# Side-chain swaps in a nanobody against an FkbM family methyltransferase

The target is an FkbM family methyltransferase from Roseomonas rosea, possibly a single domain of it.

Target sequence: MLSNTALLNIESGWRGINVDLDSRYVDRLREARPDDISVCCAIGAADGEIEAVIFEEGAFNTIDADRQARFTATKSSGERRIVPVRTIPSLLDEYLPAGQEIGFLNLDVEGVDFAALNANDWKQYRPKVIAVETHAFDLHNPKGNDVFNLLVSQGYRLRAQMLVTSIFSL

Starting nanobody, numbered sequentially along the chain: EVQLVESGGGVVQPGGSLRLSCVASRIEDGLGTMAWYRQTPGNQRDWLATIYKNGGTEYADSVKGRFTVSRDNAKNTVYLQMNSLRPEDTALYYCRDLRYNYWGQGTLVTVSS

The two are predicted to dock like this:
Amino acid sequence: MLSNTALLNIESGWRGINVDLDSRYVDRLREARPDDISVCCAIGAADGEIEAVIFEEGAFNTIDADRQARFTATKSSGERRIVPVRTIPSLLDEYLPAGQEIGFLNLDVEGVDFAALNANDWKQYRPKVIAVETHAFDLHNPKGNDVFNLLVSQGYRLRAQMLVTSIFSL
Amino acid sequence: EVQLVESGGGVVQPGGSLRLSCVASRIEDGLGTMAWYRQTPGNQRDWLATIYKNGGTEYADSVKGRFTVSRDNAKNTVYLQMNSLRPEDTALYYCRDLRYNYWGQGTLVTVSS
Repeated sequence: MLSNTALLNIESGWRGINVDLDSRYVDRLREARPDDISVCCAIGAADGEIEAVIFEEGAFNTIDADRQARFTATKSSGERRIVPVRTIPSLLDEYLPAGQEIGFLNLDVEGVDFAALNANDWKQYRPKVIAVETHAFDLHNPKGNDVFNLLVSQGYRLRAQMLVTSIFSL
Repeated sequence: EVQLVESGGGVVQPGGSLRLSCVASRIEDGLGTMAWYRQTPGNQRDWLATIYKNGGTEYADSVKGRFTVSRDNAKNTVYLQMNSLRPEDTALYYCRDLRYNYWGQGTLVTVSS
């Protein structure tokens, strides 16, 4: 599991916009998928910079301060870095051609999923399908989950729950 | 439609330097995030460097410290300064507009001993 990863699929041309804060993973994506757009930054609620902790195992990388403290206390020490942070609309403004539809958004930005989605420009950017991690999601009480409430308010419906991943579509 | 034209390639001895240019035309929103790649026959393109719209840069390990990417937004141009060239840097060099996925035609760099 990666701590700050998003995958976008551009329907025309069938290429991805891949975003990850770990430069090592982004470098491998650029080598393996040269036709995709791969961007090294964090995803969050506002454009700027933030301190992130980069572990040898990338699965624990995070910009969530609470998770940074927990991981540091229980894992081998991570490297602290200042990384750029971008919002979803800021990234799409730069990399998505005007009028291009978004077929699929896969968001796994551990600890900041709601904040990232809430910062989206839902009038302009409406992925047809959204896959997002919903830790502690209760199918018997979906309205207790902030991501669920946000996406339903934007016209999405929950279509599937696969372990910790919720799949919504319009 | 954006058009990208690379220039500055040529023949150089090992240890030499070259500066590549990539001029973008027909850009409506200004020069976006740009990248440089290279390709040898029979292989896919290798990423070398990215220069973001805000001026930030990233480099592949194979060229870090030897290559420098820069931009001149007034001229819609991106540059690749290549120093300490090696025979393995011999390739066709491309610039790429990441937003529109446009590629130039390439400029040939030959580093021969």

All structures and binding outcomes here are computed predictions, not laboratory measurements.

## 1. Y to H at position 52, Y to F at position 100

The binder's Y52, in CDR2, touches target V39 and hydrogen-bonds to R30 and the C40 backbone. Its Y100, in CDR3, rests on target P97. The variant ranks about level with the starting sequence, which remains the parent.

H52 bonds to target E94 and Y95 instead, and F100 stays on P97. Binder T33 and R99 lose bonds to target Y95 and D93, respectively, so gains and losses may cancel.

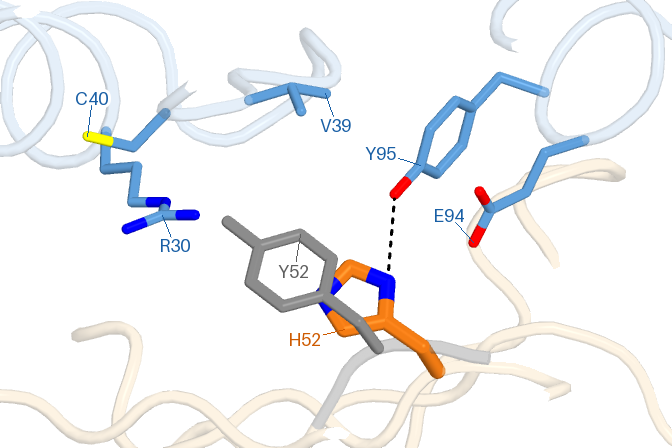
Y to H at position 52, with the old side chain gray, the new one orange, and target R30, V39, C40, E94 and Y95 blue. Each close-up shows one of several predicted models, with close polar atoms joined by dashes; the description keeps to bonds found in a majority of the models.

## 2. E to S at position 58

In CDR2, E58 forms a salt bridge with R30 on a target helix. Serine comes out ahead in the prediction, and this variant becomes the parent sequence.

S58 still touches R30, but the pose shifts. Binder Y37 gains a hydrogen bond to target D35, binder W47 meets P34, and binder Y52 lies against R30, while binder T33 loosens from E94 and Y95. The shorter side chain may allow a fit worth more than the salt bridge.

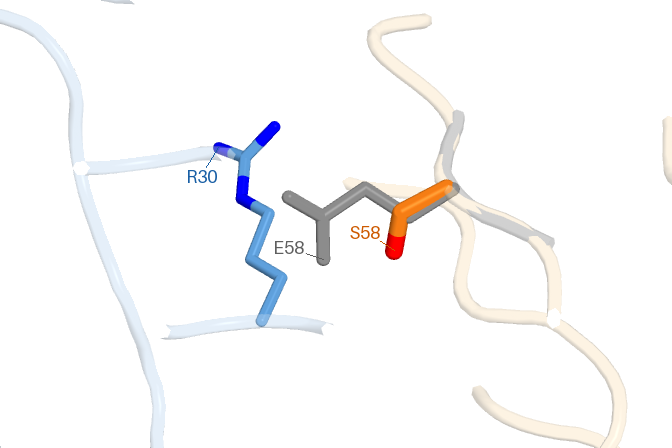
E to S at position 58 beside target R30, with the old binder laid onto the new pose.

## 3. L to W at position 98

L98, in CDR3, rests against target I37 and bonds through its backbone to R15, both strand residues. Tryptophan scores far below the parent sequence and is dropped.

No reliable binding arrangement emerges. The site may depend on leucine's particular shape, which a broad, rigid ring cannot copy.

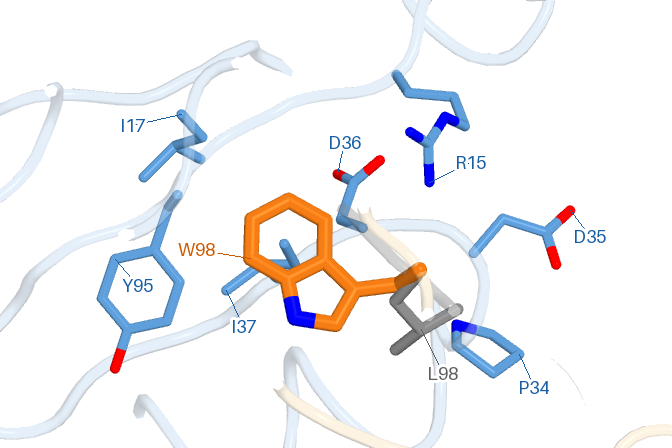
L to W at position 98, overlaid on the earlier pose near target R15, I37 and Y95.

## 4. G to S at position 32

G32, in CDR1, has no steady contact with the target. The swap ranks worse, so glycine stays.

The variant's placement is uncertain, and contacts do not explain why. Glycine may permit a loop shape that serine disfavors.

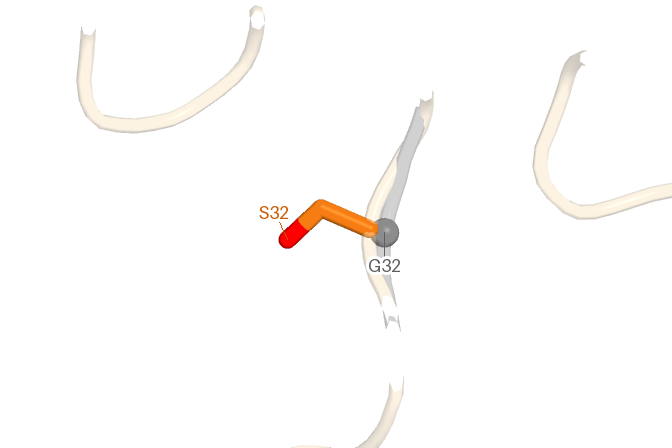
G to S at position 32, overlaid on the earlier pose, with no target residue close enough to draw.

## 5. R to S at position 99

R99, in CDR3, lies along target E94 through P97 and hydrogen-bonds to the backbones of D93, E94 and L96. Its own backbone bonds to R15. With serine, the design falls far behind in the prediction, and the parent sequence stands.

The model cannot place this variant with confidence. Serine probably lacks the reach and hydrogen-bond donors to engage the end of the target helix as arginine does.

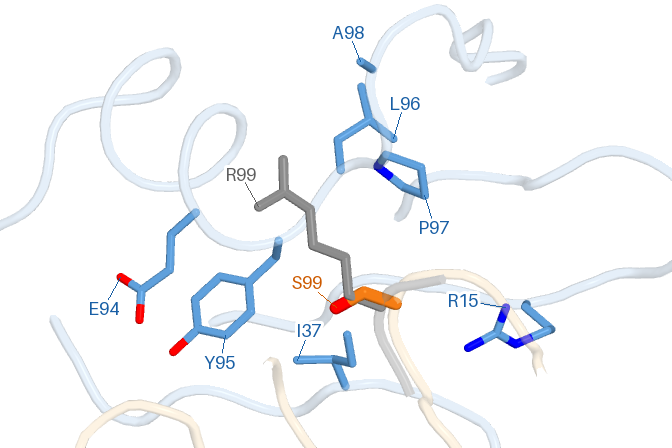
R to S at position 99, near target R15 and E94 through A98.

## 6. L to M at position 98

This swap replaces the leucine that contacts target I37 and R15. Methionine scores below the parent sequence and is set aside.

Again the pose is uncertain. Methionine is hydrophobic and similar in size, but unbranched and flexible, which suggests that shape matters here.

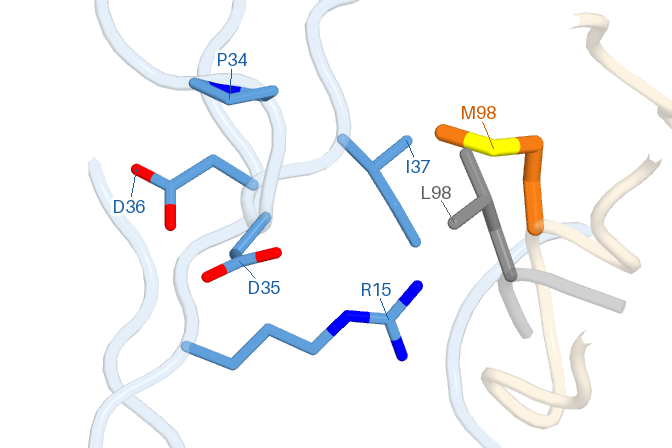
L to M at position 98, near target R15, D35 and I37.

## 7. N to D at position 101

N101, in CDR3, only grazes target R15. Aspartate ranks better and joins S58 in the parent sequence.

D101 makes fuller contact with R15. No salt bridge is modelled, but a negative charge plausibly suits a spot where target R15 and binder R96, both positive, lie close together.

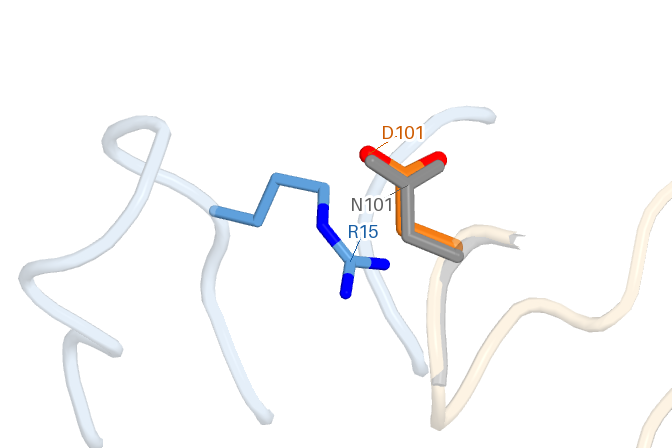
N to D at position 101, beside target R15.

## 8. Y to K at position 59, R to W at position 96

Y59, in CDR2, brushes target E31. R96, in CDR3, forms a salt bridge with D35 in a target loop, despite sitting near R15. Together the swaps rank far worse, and neither is kept.

No dependable pose results. Losing the D35 salt bridge is a plausible cause, though this variant cannot separate the swaps.

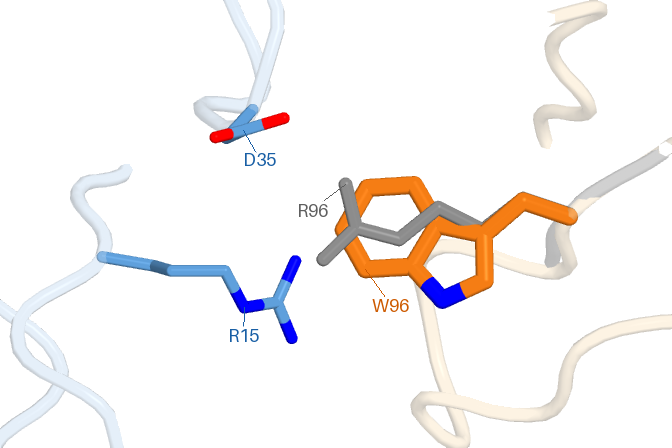
R to W at position 96, overlaid on the earlier pose near target R15 and D35.

## 9. S to L at position 58, Y to K at position 100

Binder S58 touches target R30, and binder Y100 rests on P97. The pair scores far below the parent sequence, which is unchanged.

The binding arrangement is unresolved. Leucine may crowd R30, or lysine may be a poor substitute for an aromatic ring against proline. Either could account for the drop.

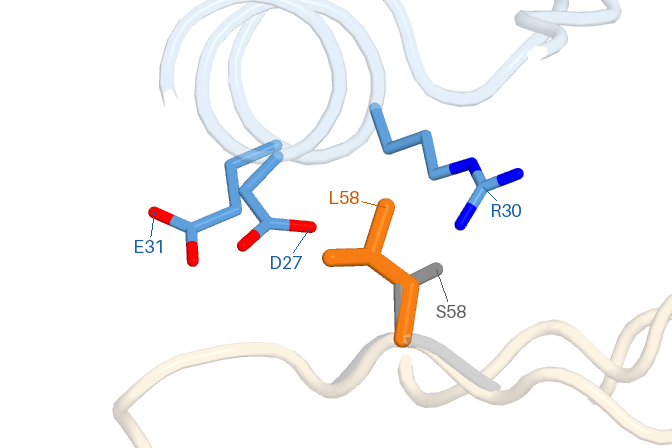
S to L at position 58, overlaid on the earlier pose near target D27, R30 and E31.

## 10. T to R at position 33, Y to S at position 100

T33, in CDR1, now has only slight contact with target Y95, while Y100 sits against P97. This variant comes out far behind in the prediction and is discarded.

The model finds no convincing placement. Arginine may not fit where threonine does, and serine offers P97 little surface, but their effects cannot be told apart.

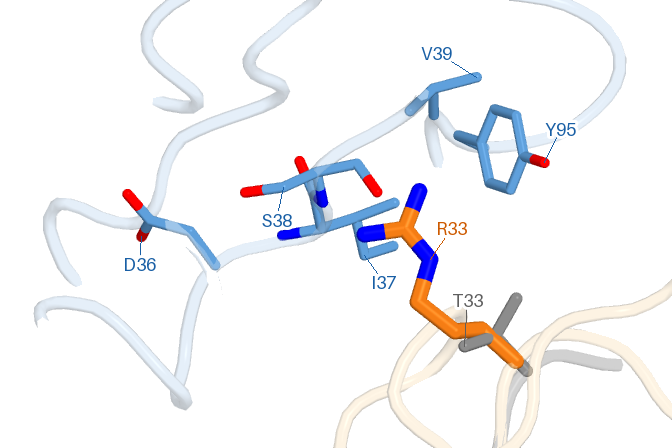
T to R at position 33, overlaid on the earlier pose near target D36 through V39 and Y95.

## 11. L to I at position 31, G to S at position 56

Neither L31 in CDR1 nor G56 in CDR2 touches the target steadily. The variant scores above the parent sequence, and both swaps are carried forward.

I31 still makes no steady contact, whereas S56 hydrogen-bonds to target R30. A small hydroxyl group suits arginine's donors, so that bond may contribute, though neither swap is tested alone.

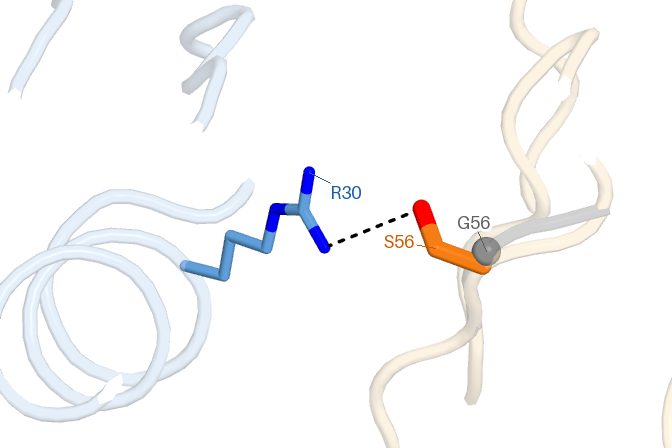
G to S at position 56, beside target R30.

## 12. L to F at position 98

In the parent sequence, L98 still lies against target I37, with its backbone bonded to R15. Phenylalanine ranks far worse, so leucine remains.

F98 touches I37 but loses the R15 bond. Binder R99 gains a backbone bond to target A98 yet gives up its packing against E94, Y95 and L96. New contacts from binder T33 to I37 and binder Y52 to Y95 apparently do not compensate. A different shape at 98 seems to unsettle its neighbor too.

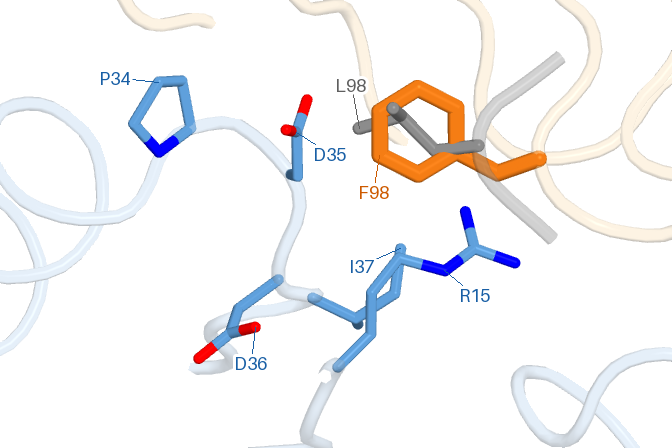
L to F at position 98, near target R15, D35 and I37.

## 13. S to W at position 56

The binder's S56 hydrogen-bonds to target R30. Tryptophan comes out behind in the prediction and is not adopted.

W56 lies against R30 without that bond, while binder Y52 gains one to R30. This arginine appears to favor a small polar partner at 56 over a large ring.

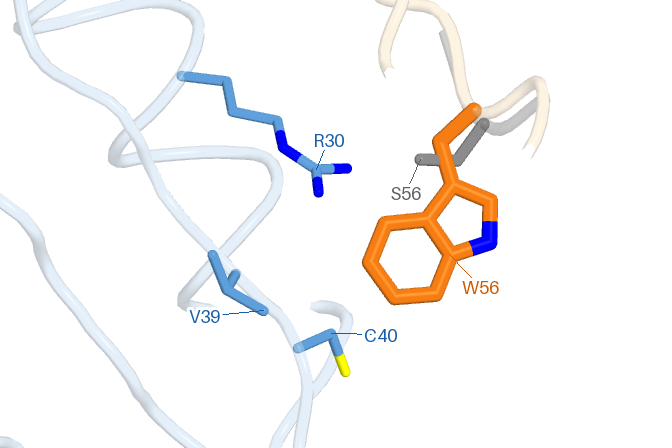
S to W at position 56, near target R30, V39 and C40.

## 14. R to N at position 96

Binder R96 pairs with target D35 and sits close to the like charge of R15. Asparagine scores far below the parent sequence, so arginine is retained.

The pose cannot be assigned reliably. Asparagine, like tryptophan earlier, removes the positive charge, suggesting that the D35 salt bridge outweighs any repulsion from R15.

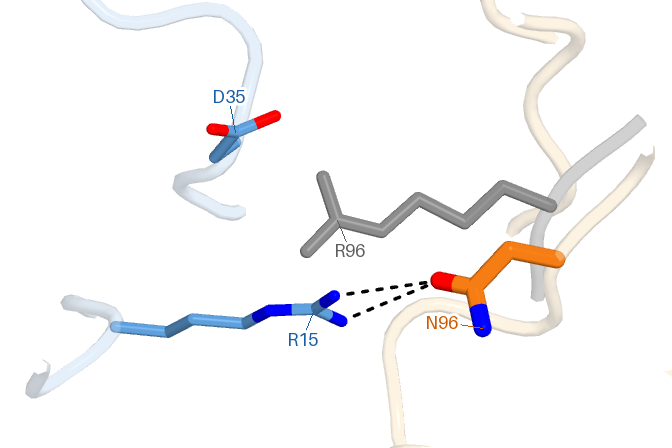
R to N at position 96, near target R15 and D35.

## 15. T to S at position 33

Binder T33 makes only glancing contact with target Y95. The swap ranks far worse and is left out.

The variant has no well-defined placement, and such faint contact does not explain the size of the drop. Threonine's branched shape may help support the binder's own structure.

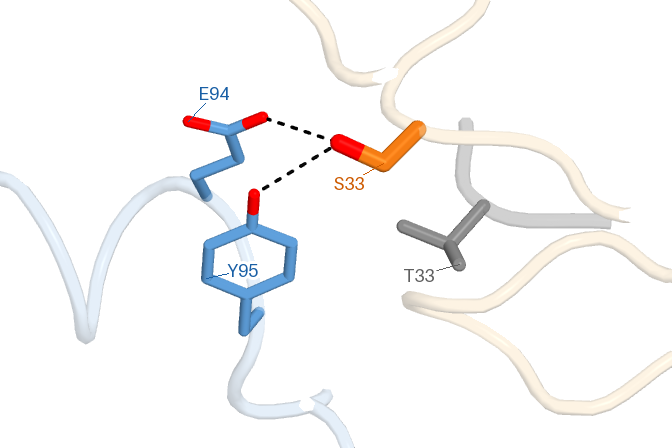
T to S at position 33, near target E94 and Y95.

## 16. S to W at position 56, R to V at position 99

S56 bonds to target R30, while R99 runs along E94 through P97 and bonds to the D93, E94 and L96 backbones. The combination finishes far behind in the prediction, leaving the parent sequence in place.

W56 touches R30 and C40, and V99 touches I37, Y95 and P97, but the hydrogen bonds at both positions are gone. Binder T33 and L98 newly meet target I37 and D35, respectively. Tryptophan alone costs less, so valine probably adds to the loss, as hydrophobic contact cannot reproduce arginine's bonds.

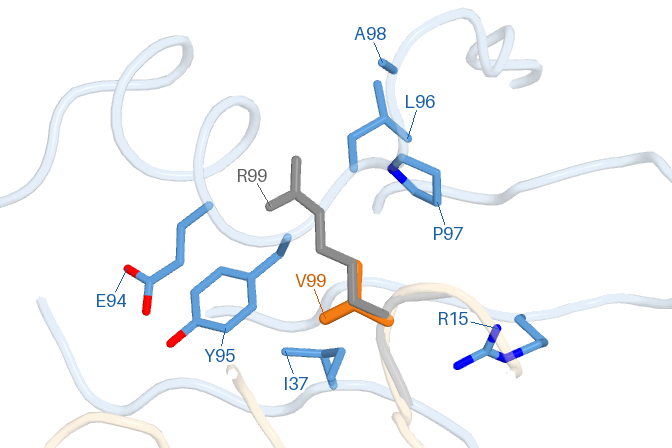
R to V at position 99, near target I37 and E94 through A98.

## What this target wants from a binder

The best design is variant 11, carrying I31, S56, S58 and D101. It ranks far better than the start, and its predicted interface is moderately confident.

Final sequence: EVQLVESGGGVVQPGGSLRLSCVASRIEDGIGTMAWYRQTPGNQRDWLATIYKNGSTSYADSVKGRFTVSRDNAKNTVYLQMNSLRPEDTALYYCRDLRYDYWGQGTLVTVSS

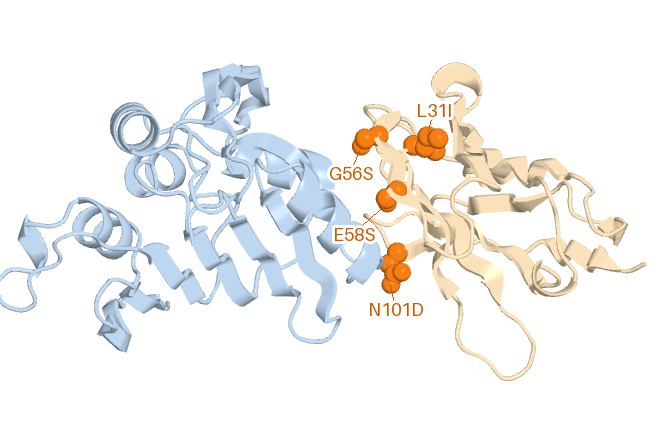
The final complex, with the target pale blue, the binder pale orange, and side chains that differ from the start as orange spheres.

In CDR3, the predictions favor arginine at 96 to pair with target D35, leucine at 98 against I37, and arginine at 99 to bond to the backbone around D93 to L96. Aspartate at 101 suits target R15. An aromatic ring at 100 appears to suit P97, though that position is never changed alone.

Around target R30, they favor small polar serines at binder positions 56 and 58, with Y52 also reaching I37 and S38. The framework adds modelled support: binder Y37 bonds to D35, W47 touches E31 and P34, and K64 pairs with E31, although binder D61 brings a like charge nearby.

The predictions argue against replacing either CDR3 arginine, putting aromatics or methionine at 98, or placing tryptophan at 56. They also favor keeping the binder's G32 and T33, where even small swaps rank worse despite little direct contact with the target.